The target is the RNA polymerase sigma-70 region 4 domain-containing protein.

Target sequence: MKNTYQLELNKIENKLVVGSAKLLSKVAEAVNDLQNKKPSTKEKQNLLEEIKVGLKAYQELEVLKLHFKGVPNKTIAIDFGLSEARISQLLKKTKAEWLK

Starting minibinder sequence: MKKKSSAAMLTEILELIERLENNAAATKAKKKAKKPKKGGKDDNDAEINYLLKMLKKVLKSAAA

Modelled complex:
């Protein structure tokens, strides 16, 4: 049997993968509507907001995934093109939401 | 070096969406300063097409 620490890490990773897939699915639906539904200008704005919200949540989970792998905040910041302070904020938020 | 990571594309997409939202709010100011040259076509359509292209790349990368 694998040790308890490795089992907890696997559970967290699976939760993040499932959460990321749900968020991307919502984004894909909004993208499809933009392309195929011929939305009005207001409908385009609403769809863009849905995409923004979903991608922001996805970004937070991807940052947490890298943190979980032991990647330093400075490296994550460079990879995402964000400030180190922003990465720290995102990690604080996502840890509170996903690891409790 | 040639390929952007999906992480960098994610940030670029979010910045593009915010610019599109700001353009919708600032349309009055843009009309005053500059009109589209070609047939009055909405500039947002071109940016939305670029956004869709980038989003498809991110979604494809995530699905792999």
């Amino acid at each position: 049997m694998k040790n308890t620490y490795q089992l907890e890490l696997n559970k967290i990773e699976n939760k993040l993968v499932v959460g990321s897939a749900k968020l991307l699915s919502k984004v894909a639906e909004a993208v499809n509507d933009l392309q195929n539904k011929k939305p009005s200008t207001k409908e385009k704005q609403n769809l863009l907001e849905e995409i923004k919200v979903g991608l922001k949540a996805y970004q937070e989970l991807e940052v947490l995934k890298l943190h979980f792998k032991g990647v330093p905040n400075k490296t994550i910041a460079i990879d995402f093109g964000l400030s180190e302070a922003r990465i720290s904020q995102l990690l604080k938020k996502t840890k509170a939401e996903w690891l409790k | 070096m040639k390929k952007k990571s999906s992480a960098a594309m994610l940030t670029e997409i979010l910045e593009l969406i915010e610019r599109l939202e700001n353009n919708a709010a600032a349309t009055k100011a843009k009309k005053k300063a500059k009109k589209p040259k070609k047939g009055g076509k909405d500039d947002n359509d071109a940016e939305i097409n670029y956004l869709l292209k980038m989003l498809k790349k991110v979604l494809k990368s995530a699905a792999a």

All structures and binding outcomes here are computed predictions, with no affinity measurements behind them.

## Step 1: Early in the first helix

Q: What does Ser5→Arg + Leu10→His do to the binder?

A: Predicted binding is far weaker, and no reliable pose emerges. In the parent (the best design so far), Ser5 hydrogen-bonds to target Asp79, and Leu10 rests against target Leu55, Tyr58 and Gln59. Polar histidine probably suits that largely hydrophobic patch poorly, though Arg5 may share the blame.

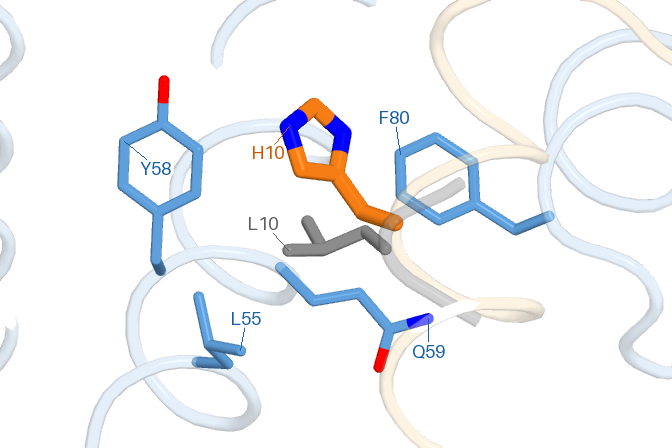
Leu10→His beside target Leu55, Tyr58, Gln59 and Phe80, with the old side chain gray, the new one orange and target residues blue. Each close-up shows one of several predicted models, with close polar atoms joined by dashes; only those that persist from model to model count as bonds in the text.

## Step 2: Along the first helix

Q: How does Ala8→Arg + Ile17→Lys + Glu18→Gln fare?

A: It ranks far worse, with no dependable placement. The parent's Ile17 nestles among target Leu48, Ile51 and Lys52, so lysine would plausibly bring charge into a greasy site. Gln18 also cannot keep the salt bridge to target Lys56. The starting design stays.

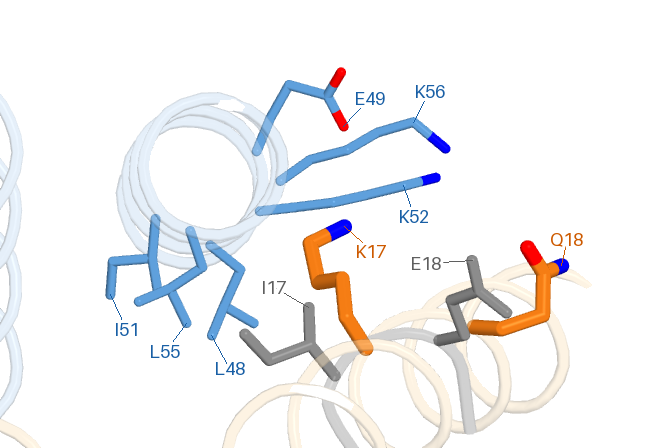
Ile17→Lys and Glu18→Gln near target Leu48, Ile51, Lys52 and Lys56.

## Step 3: A tyrosine on each helix

Q: What follows from Glu21→Tyr + Leu52→Tyr?

A: The variant is predicted to bind worse, and its pose is uncertain. Binder Glu21 had a salt bridge to target Lys52, while binder Leu52 lay against target Val31, Leu34 and Gln35. Losing the charge pair or crowding either site could be responsible.

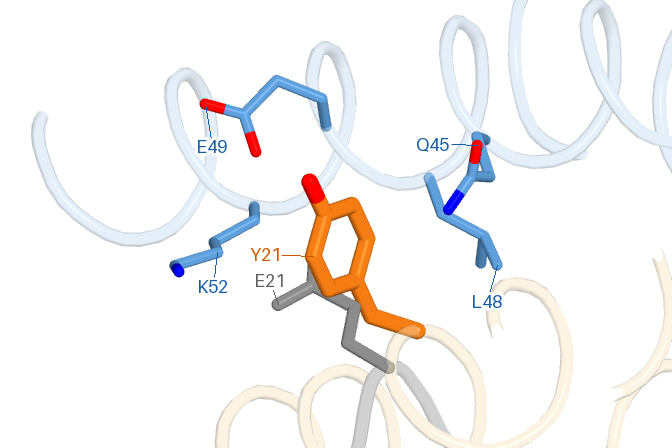
Glu21→Tyr beside target Glu49 and Lys52.

## Step 4: Positions 8 and 21

Q: And Ala8→Tyr + Glu21→Asp?

A: Predicted binding is about the same, so the parent stays. Tyr8 meets target Gly81 and makes a backbone hydrogen bond with target Asp79, where alanine hardly reached the surface. Asp21 keeps both the attraction to target Lys52 and the unfavorable closeness to target Glu49.

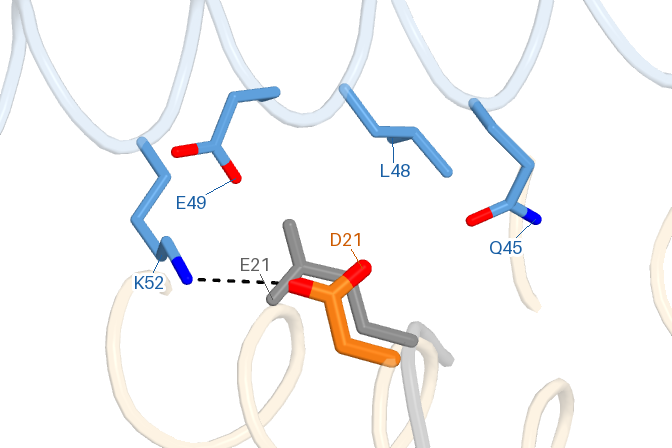
Glu21→Asp near target Glu49 and Lys52.

## Step 5: Positions 8 and 52

Q: What comes of Ala8→Arg + Leu52→Ile?

A: The modelled interaction gets stronger, and both changes carry forward. Arg8 hydrogen-bonds to the backbone of target Ile78 and lies against Gly81. Binder Ile52 keeps leucine's partners, and binder Ile48 now reaches target Leu34, although Ser5 loses its hydrogen bond. Arg8 now looks an unlikely culprit in step 2.

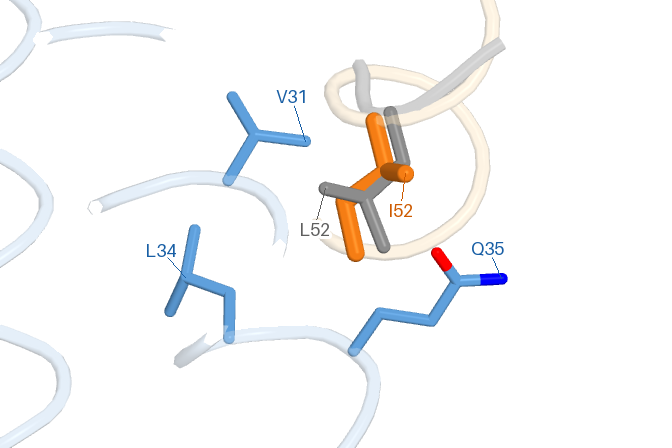
Leu52→Ile against target Val31, Leu34 and Gln35.

## Step 6: Late in the first helix

Q: How does Glu21→Arg + Lys28→Gln compare?

A: It is expected to be a far weaker binder, with no trustworthy pose. Lys28 had no lasting target contact, so suspicion falls on position 21. Arginine there might complement target Glu49, but would put a positive charge beside target Lys52.

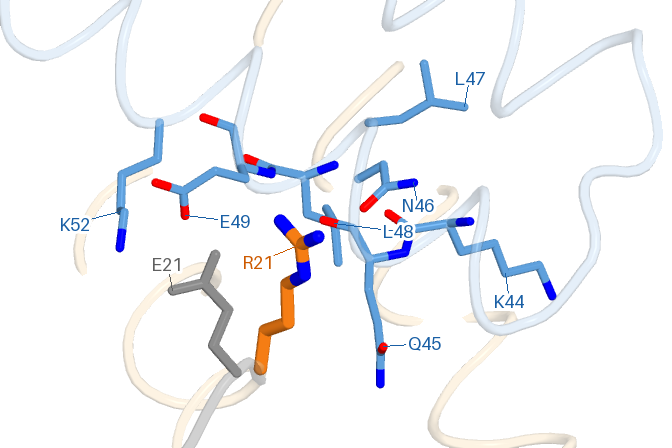
Glu21→Arg, laid onto the parent's pose, near target Glu49 and Lys52.

## Step 7: Larger hydrophobic side chains

Q: What happens with Ala7→Phe + Ala24→Ile + Val58→Phe?

A: Predicted binding is stronger, making this the new parent. Phe7 keeps target Asp79 and Phe80 as partners and adds Glu62, while Ile24 settles against target Gln45. Phe58 reaches target Leu24, Leu55 and Tyr58, where valine had no steady contact. The added coverage seems to outweigh the packing that binder Ile13 and Leu55 lose with target Leu55.

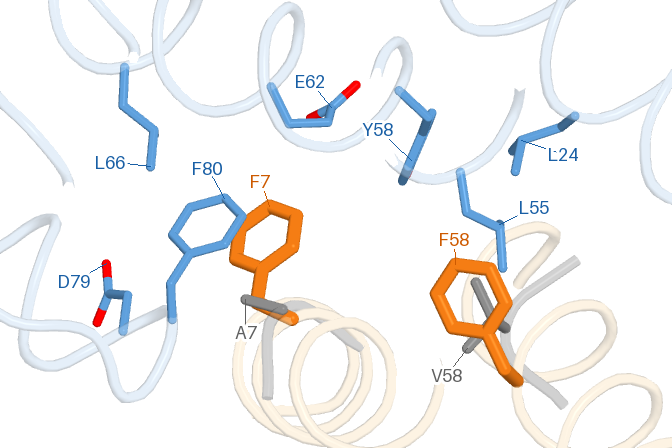
Ala7→Phe and Val58→Phe with target Leu24, Leu55, Tyr58, Glu62, Asp79 and Phe80.

## Step 8: Positions 7 and 56

Q: Does Phe7→Leu + Lys56→Asn matter?

A: It ranks about level, and the parent is kept. Leu7 lets go of target Glu62 but still covers Asp79 and Phe80. Binder Asn56 hydrogen-bonds to target Gln35 just as lysine did, suggesting that a neutral polar group suffices.

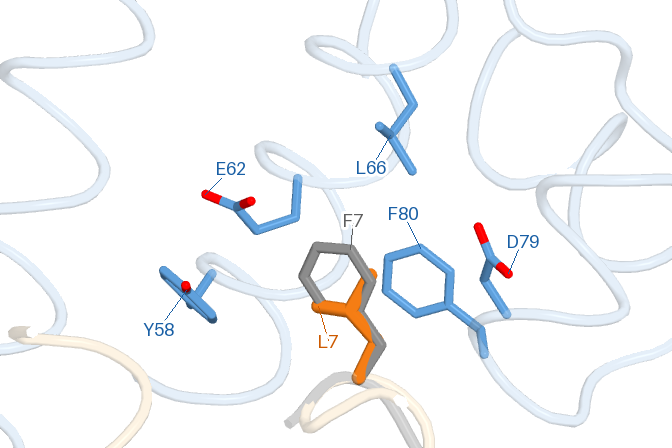
Phe7→Leu near target Glu62, Asp79 and Phe80.

## Step 9: Facing the target's loop

Q: What about Arg8→Leu + Thr11→His?

A: Predicted binding hardly moves, and neither change is adopted. The binder loses hydrogen bonds to the backbone of target Ile78 and Phe80, and both new residues only graze that region. The contacts do not explain why this costs so little.

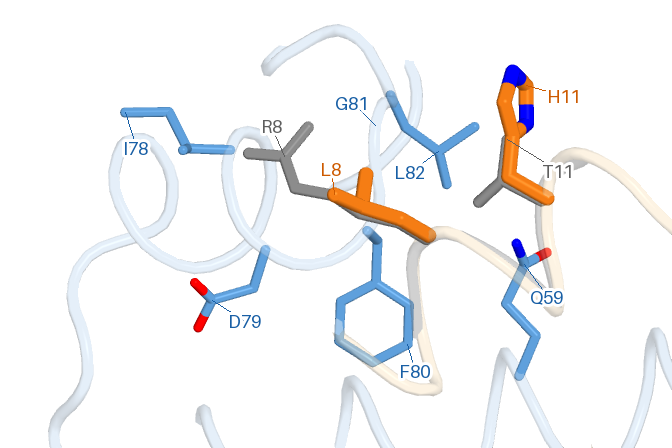
Arg8→Leu and Thr11→His beside target Ile78, Phe80, Gly81 and Leu82.

## Step 10: Positions 14 and 28

Q: How does Leu14→Ile + Lys28→Glu turn out?

A: It is predicted to bind better and becomes the parent. Ile14 keeps target Leu55 and Lys56 but leaves Lys52, and Glu28 rests on target Thr41. Binder Arg8 and Glu21 gain hydrogen bonds to the target backbone, and binder Leu59 regains target Leu24. The helices may simply seat better, with neither change clearly responsible.

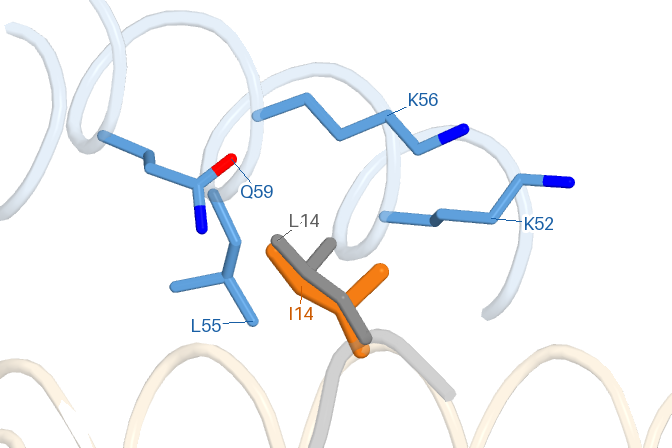
Leu14→Ile near target Lys52, Leu55 and Lys56.

## Step 11: Across both helices

Q: What is the effect of Phe7→Lys + Ile52→Gly + Leu59→Val?

A: The modelled interaction gets weaker. Lys7 still covers target Asp79 and Phe80, but Gly52 has no side chain to lay against target Leu34 and Gln35. Val59 loses leucine's hold on target Leu24, Val27 and Ala28. Thinner packing along the second helix is a likely cause, and glycine may also loosen that helix.

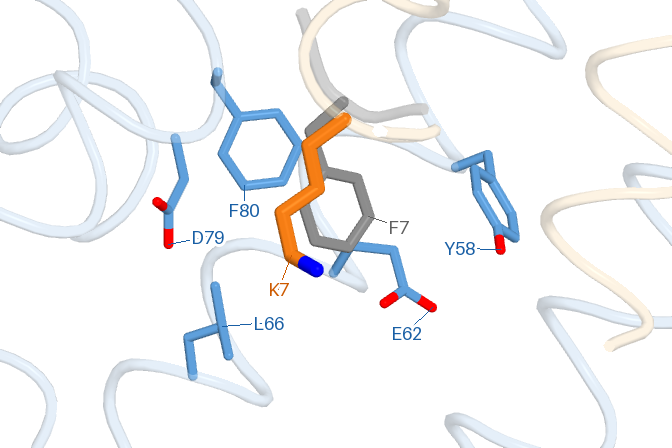
Phe7→Lys near target Leu66, Asp79 and Phe80.

## Step 12: Rings at three positions

Q: Where does Arg8→Tyr + Ile24→Phe + Lys56→Pro land?

A: It ranks worse than the parent. Phe24 adds contact with target Leu48, but Tyr8 drops the hydrogen bond to target Ile78, and binder Pro56 drops the one to target Gln35. Binder Glu18, Glu21 and Glu28 also lose contacts. Since tyrosine was tolerated in step 4, helix-disrupting proline is a reasonable suspect.

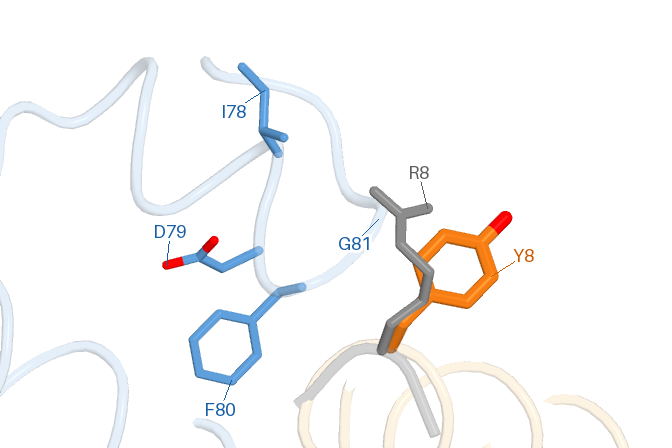
Arg8→Tyr beside target Ile78, Asp79 and Gly81.

## Step 13: Rearranging charges

Q: What does Lys4→Arg + Ser6→Met + Glu21→Gln + Ile48→Glu bring?

A: The design is expected to be a stronger binder, and all four changes carry forward. Arg4 forms a salt bridge with target Asp79, and binder Glu48 takes over from Asp45 in pairing with target Lys44. Neutral Gln21 hydrogen-bonds to both target Glu49 and Lys52, removing the like-charge conflict, while Met6 only brushes target Tyr58. Better matching of charges is a plausible shared reason.

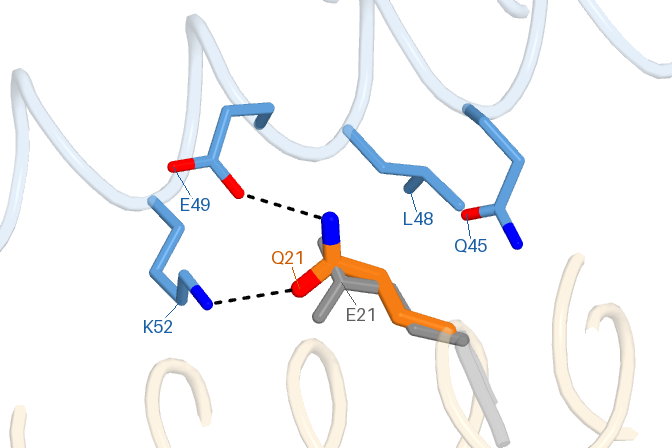
Glu21→Gln among target Gln45, Leu48, Glu49 and Lys52.

## Step 14: Positions 3 and 31

Q: How does Lys3→Arg + Lys31→Pro do?

A: Predicted binding is essentially unchanged, so the parent remains. Arg3 gains a salt bridge to target Asp79, perhaps redundant beside Arg4, while Thr11 slips off target Leu82. Binder position 31 has no steady target contact with either residue.

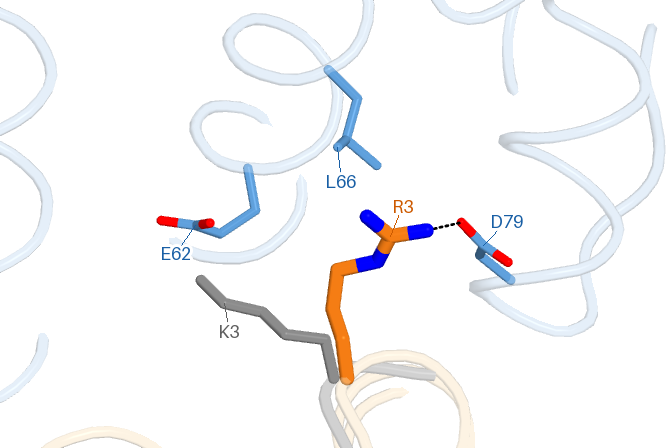
Lys3→Arg near target Glu62, Leu66 and Asp79.

## Step 15: Mostly the second helix

Q: What results from Thr11→Ser + Leu51→Tyr + Leu55→Arg + Leu59→Ile?

A: Predicted binding is far weaker, and the model finds no convincing pose. Binder Leu55 had sat against target Val31 and Ile51, a nonpolar site where arginine's charge probably fits badly. The other changes could contribute, since Thr11 hydrogen-bonded to target Gln59 and Phe80, and binder Leu59 covered target Val27 and Ala28.

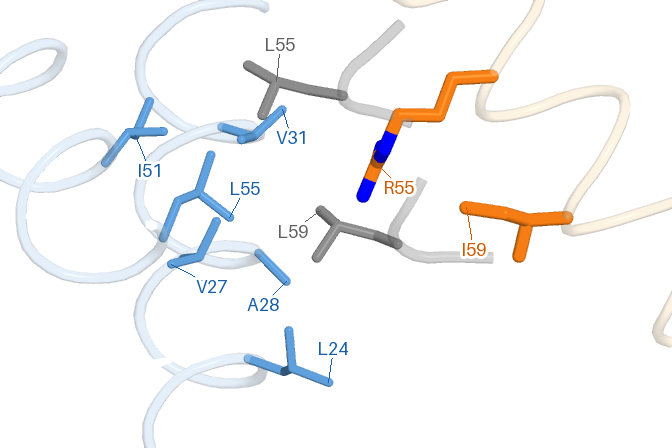
Leu55→Arg and Leu59→Ile, laid onto the parent's pose, near target Val27, Ala28, Val31 and Ile51.

## Step 16: Positions 2, 13 and 22

Q: What does Lys2→Arg + Ile13→Leu + Asn22→Ala do?

A: It ranks about the same and is not kept. Binder positions 2 and 22 make no lasting target contact before or after, and position 13 only skims target Leu55 with either side chain.

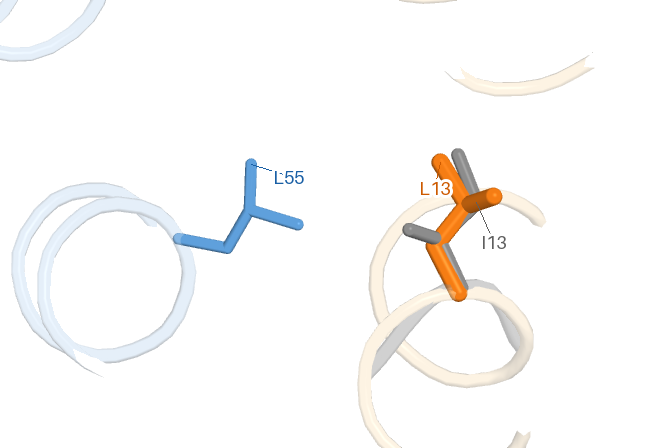
Ile13→Leu beside target Leu55.

## Step 17: Three polar substitutions

Q: How does Glu18→Arg + Gln21→Glu + Leu59→Gln compare?

A: The modelled interaction stays about as strong, and the parent stands. Arg18 gives up the salt bridge to target Lys56, and binder Gln59 keeps target Ala28 but loses Val27. Glu21 again pairs with target Lys52 while crowding Glu49. That pairing may offset the losses, but the result cautions against crediting Gln21 alone for step 13.

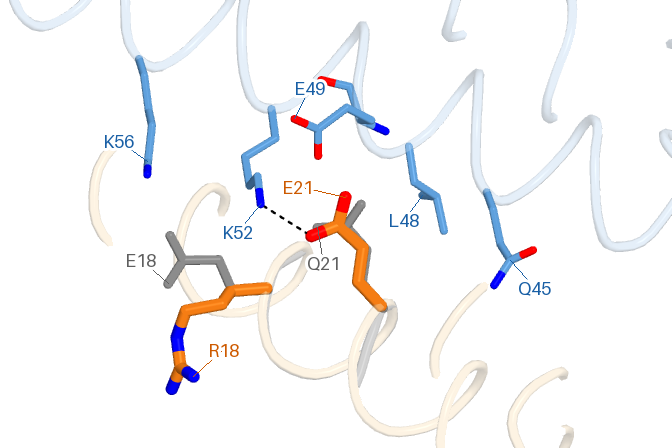
Gln21→Glu and Glu18→Arg near target Glu49, Lys52 and Lys56.

## Step 18: Spanning the first helix

Q: What follows from Arg4→Asn + Ile14→Tyr + Ile17→Ser + Glu28→Tyr?

A: The variant is predicted to bind worse. Asn4 trades the salt bridge with target Asp79 for a hydrogen bond, and Tyr28 stays on target Thr41. Tyr14 hydrogen-bonds to target Gln59 but leaves Leu55, while little Ser17 gives up nearly all of isoleucine's packing. As in step 2, losing the hydrophobic residue at 17 looks costly.

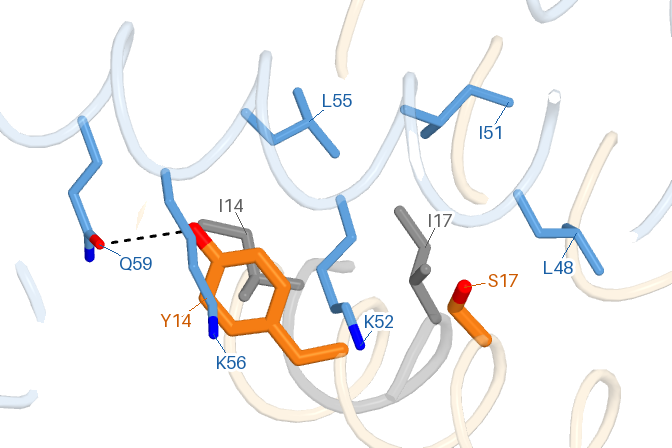
Ile14→Tyr and Ile17→Ser near target Leu48, Ile51, Leu55 and Gln59.

## Step 19: Positions 14, 24, 25 and 59

Q: What comes of Ile14→Glu + Ile24→Thr + Ala25→Thr + Leu59→Phe?

A: It ranks far worse. Glu14 gains a salt bridge to target Lys56 but abandons target Leu55. Thr24 swaps target Lys44 for Thr41, Thr25 still only grazes target Gln45, and Phe59 spreads over target Leu24, Val27, Ala28 and Val31. Lost hydrophobic cover at 14 or crowding at 59 may be responsible, though the contacts do not explain so large a drop.

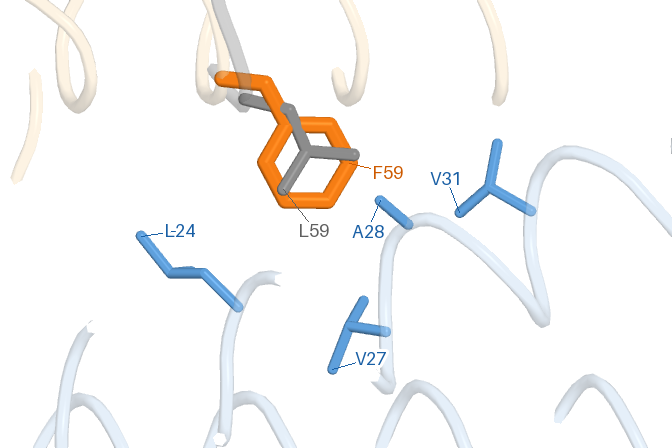
Leu59→Phe against target Leu24, Val27, Ala28 and Val31.

## The resulting design

The best design comes from step 13 and keeps the changes of steps 5, 7 and 10. Its modelled interface is confident, and its predicted binding is far stronger than the starting design's.

Final sequence: MKKRSMFRMLTEIIELIERLQNNIAATEAKKKAKKPKKGGKDDNDAEENYLIKMLKKFLKSAAA

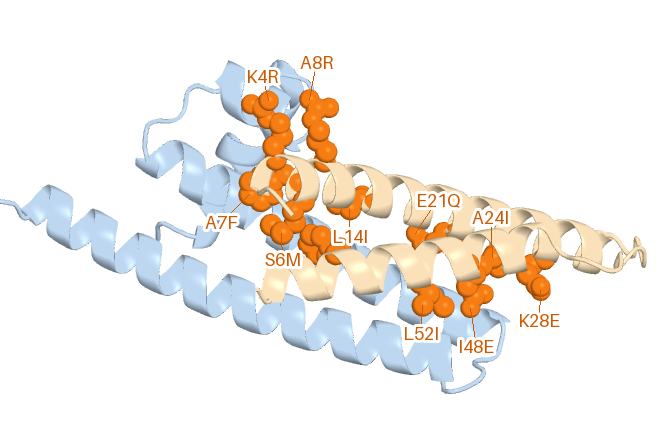
The whole final complex, with the target pale blue, the binder pale orange and side chains that differ from the start as orange spheres.

## What this target wants

The predictions favor a hydrophobic face shared by both helices, although changes always came in groups, so individual roles are inferred. On the binder's first helix, Leu10, Ile14 and Ile17 cover the target's stripe of Leu48, Ile51, Leu55 and Tyr58. On the second, Ile52, Leu55 and Leu59 meet target Val27, Ala28, Val31, Leu34 and Ile51, with Phe58 reaching target Leu24 and Tyr58. Larger hydrophobic residues in place of alanine at binder positions 7 and 24 extend that face.

At the edges, the predictions favor arginine at binder position 4 for target Asp79, glutamate at 48 for target Lys44, and glutamine or an acid at 21 beside target Lys52. Binder positions 8, 11 and 18 tolerate substitution, as does glutamine at 59.

They disfavor designs with polar or charged residues at binder positions 10, 14, 17 and 55, arginine or tyrosine at 21, glycine or tyrosine at 52, proline at 56, or valine, isoleucine or phenylalanine at 59. New contacts elsewhere did not rescue predicted binding when the hydrophobic center was disturbed.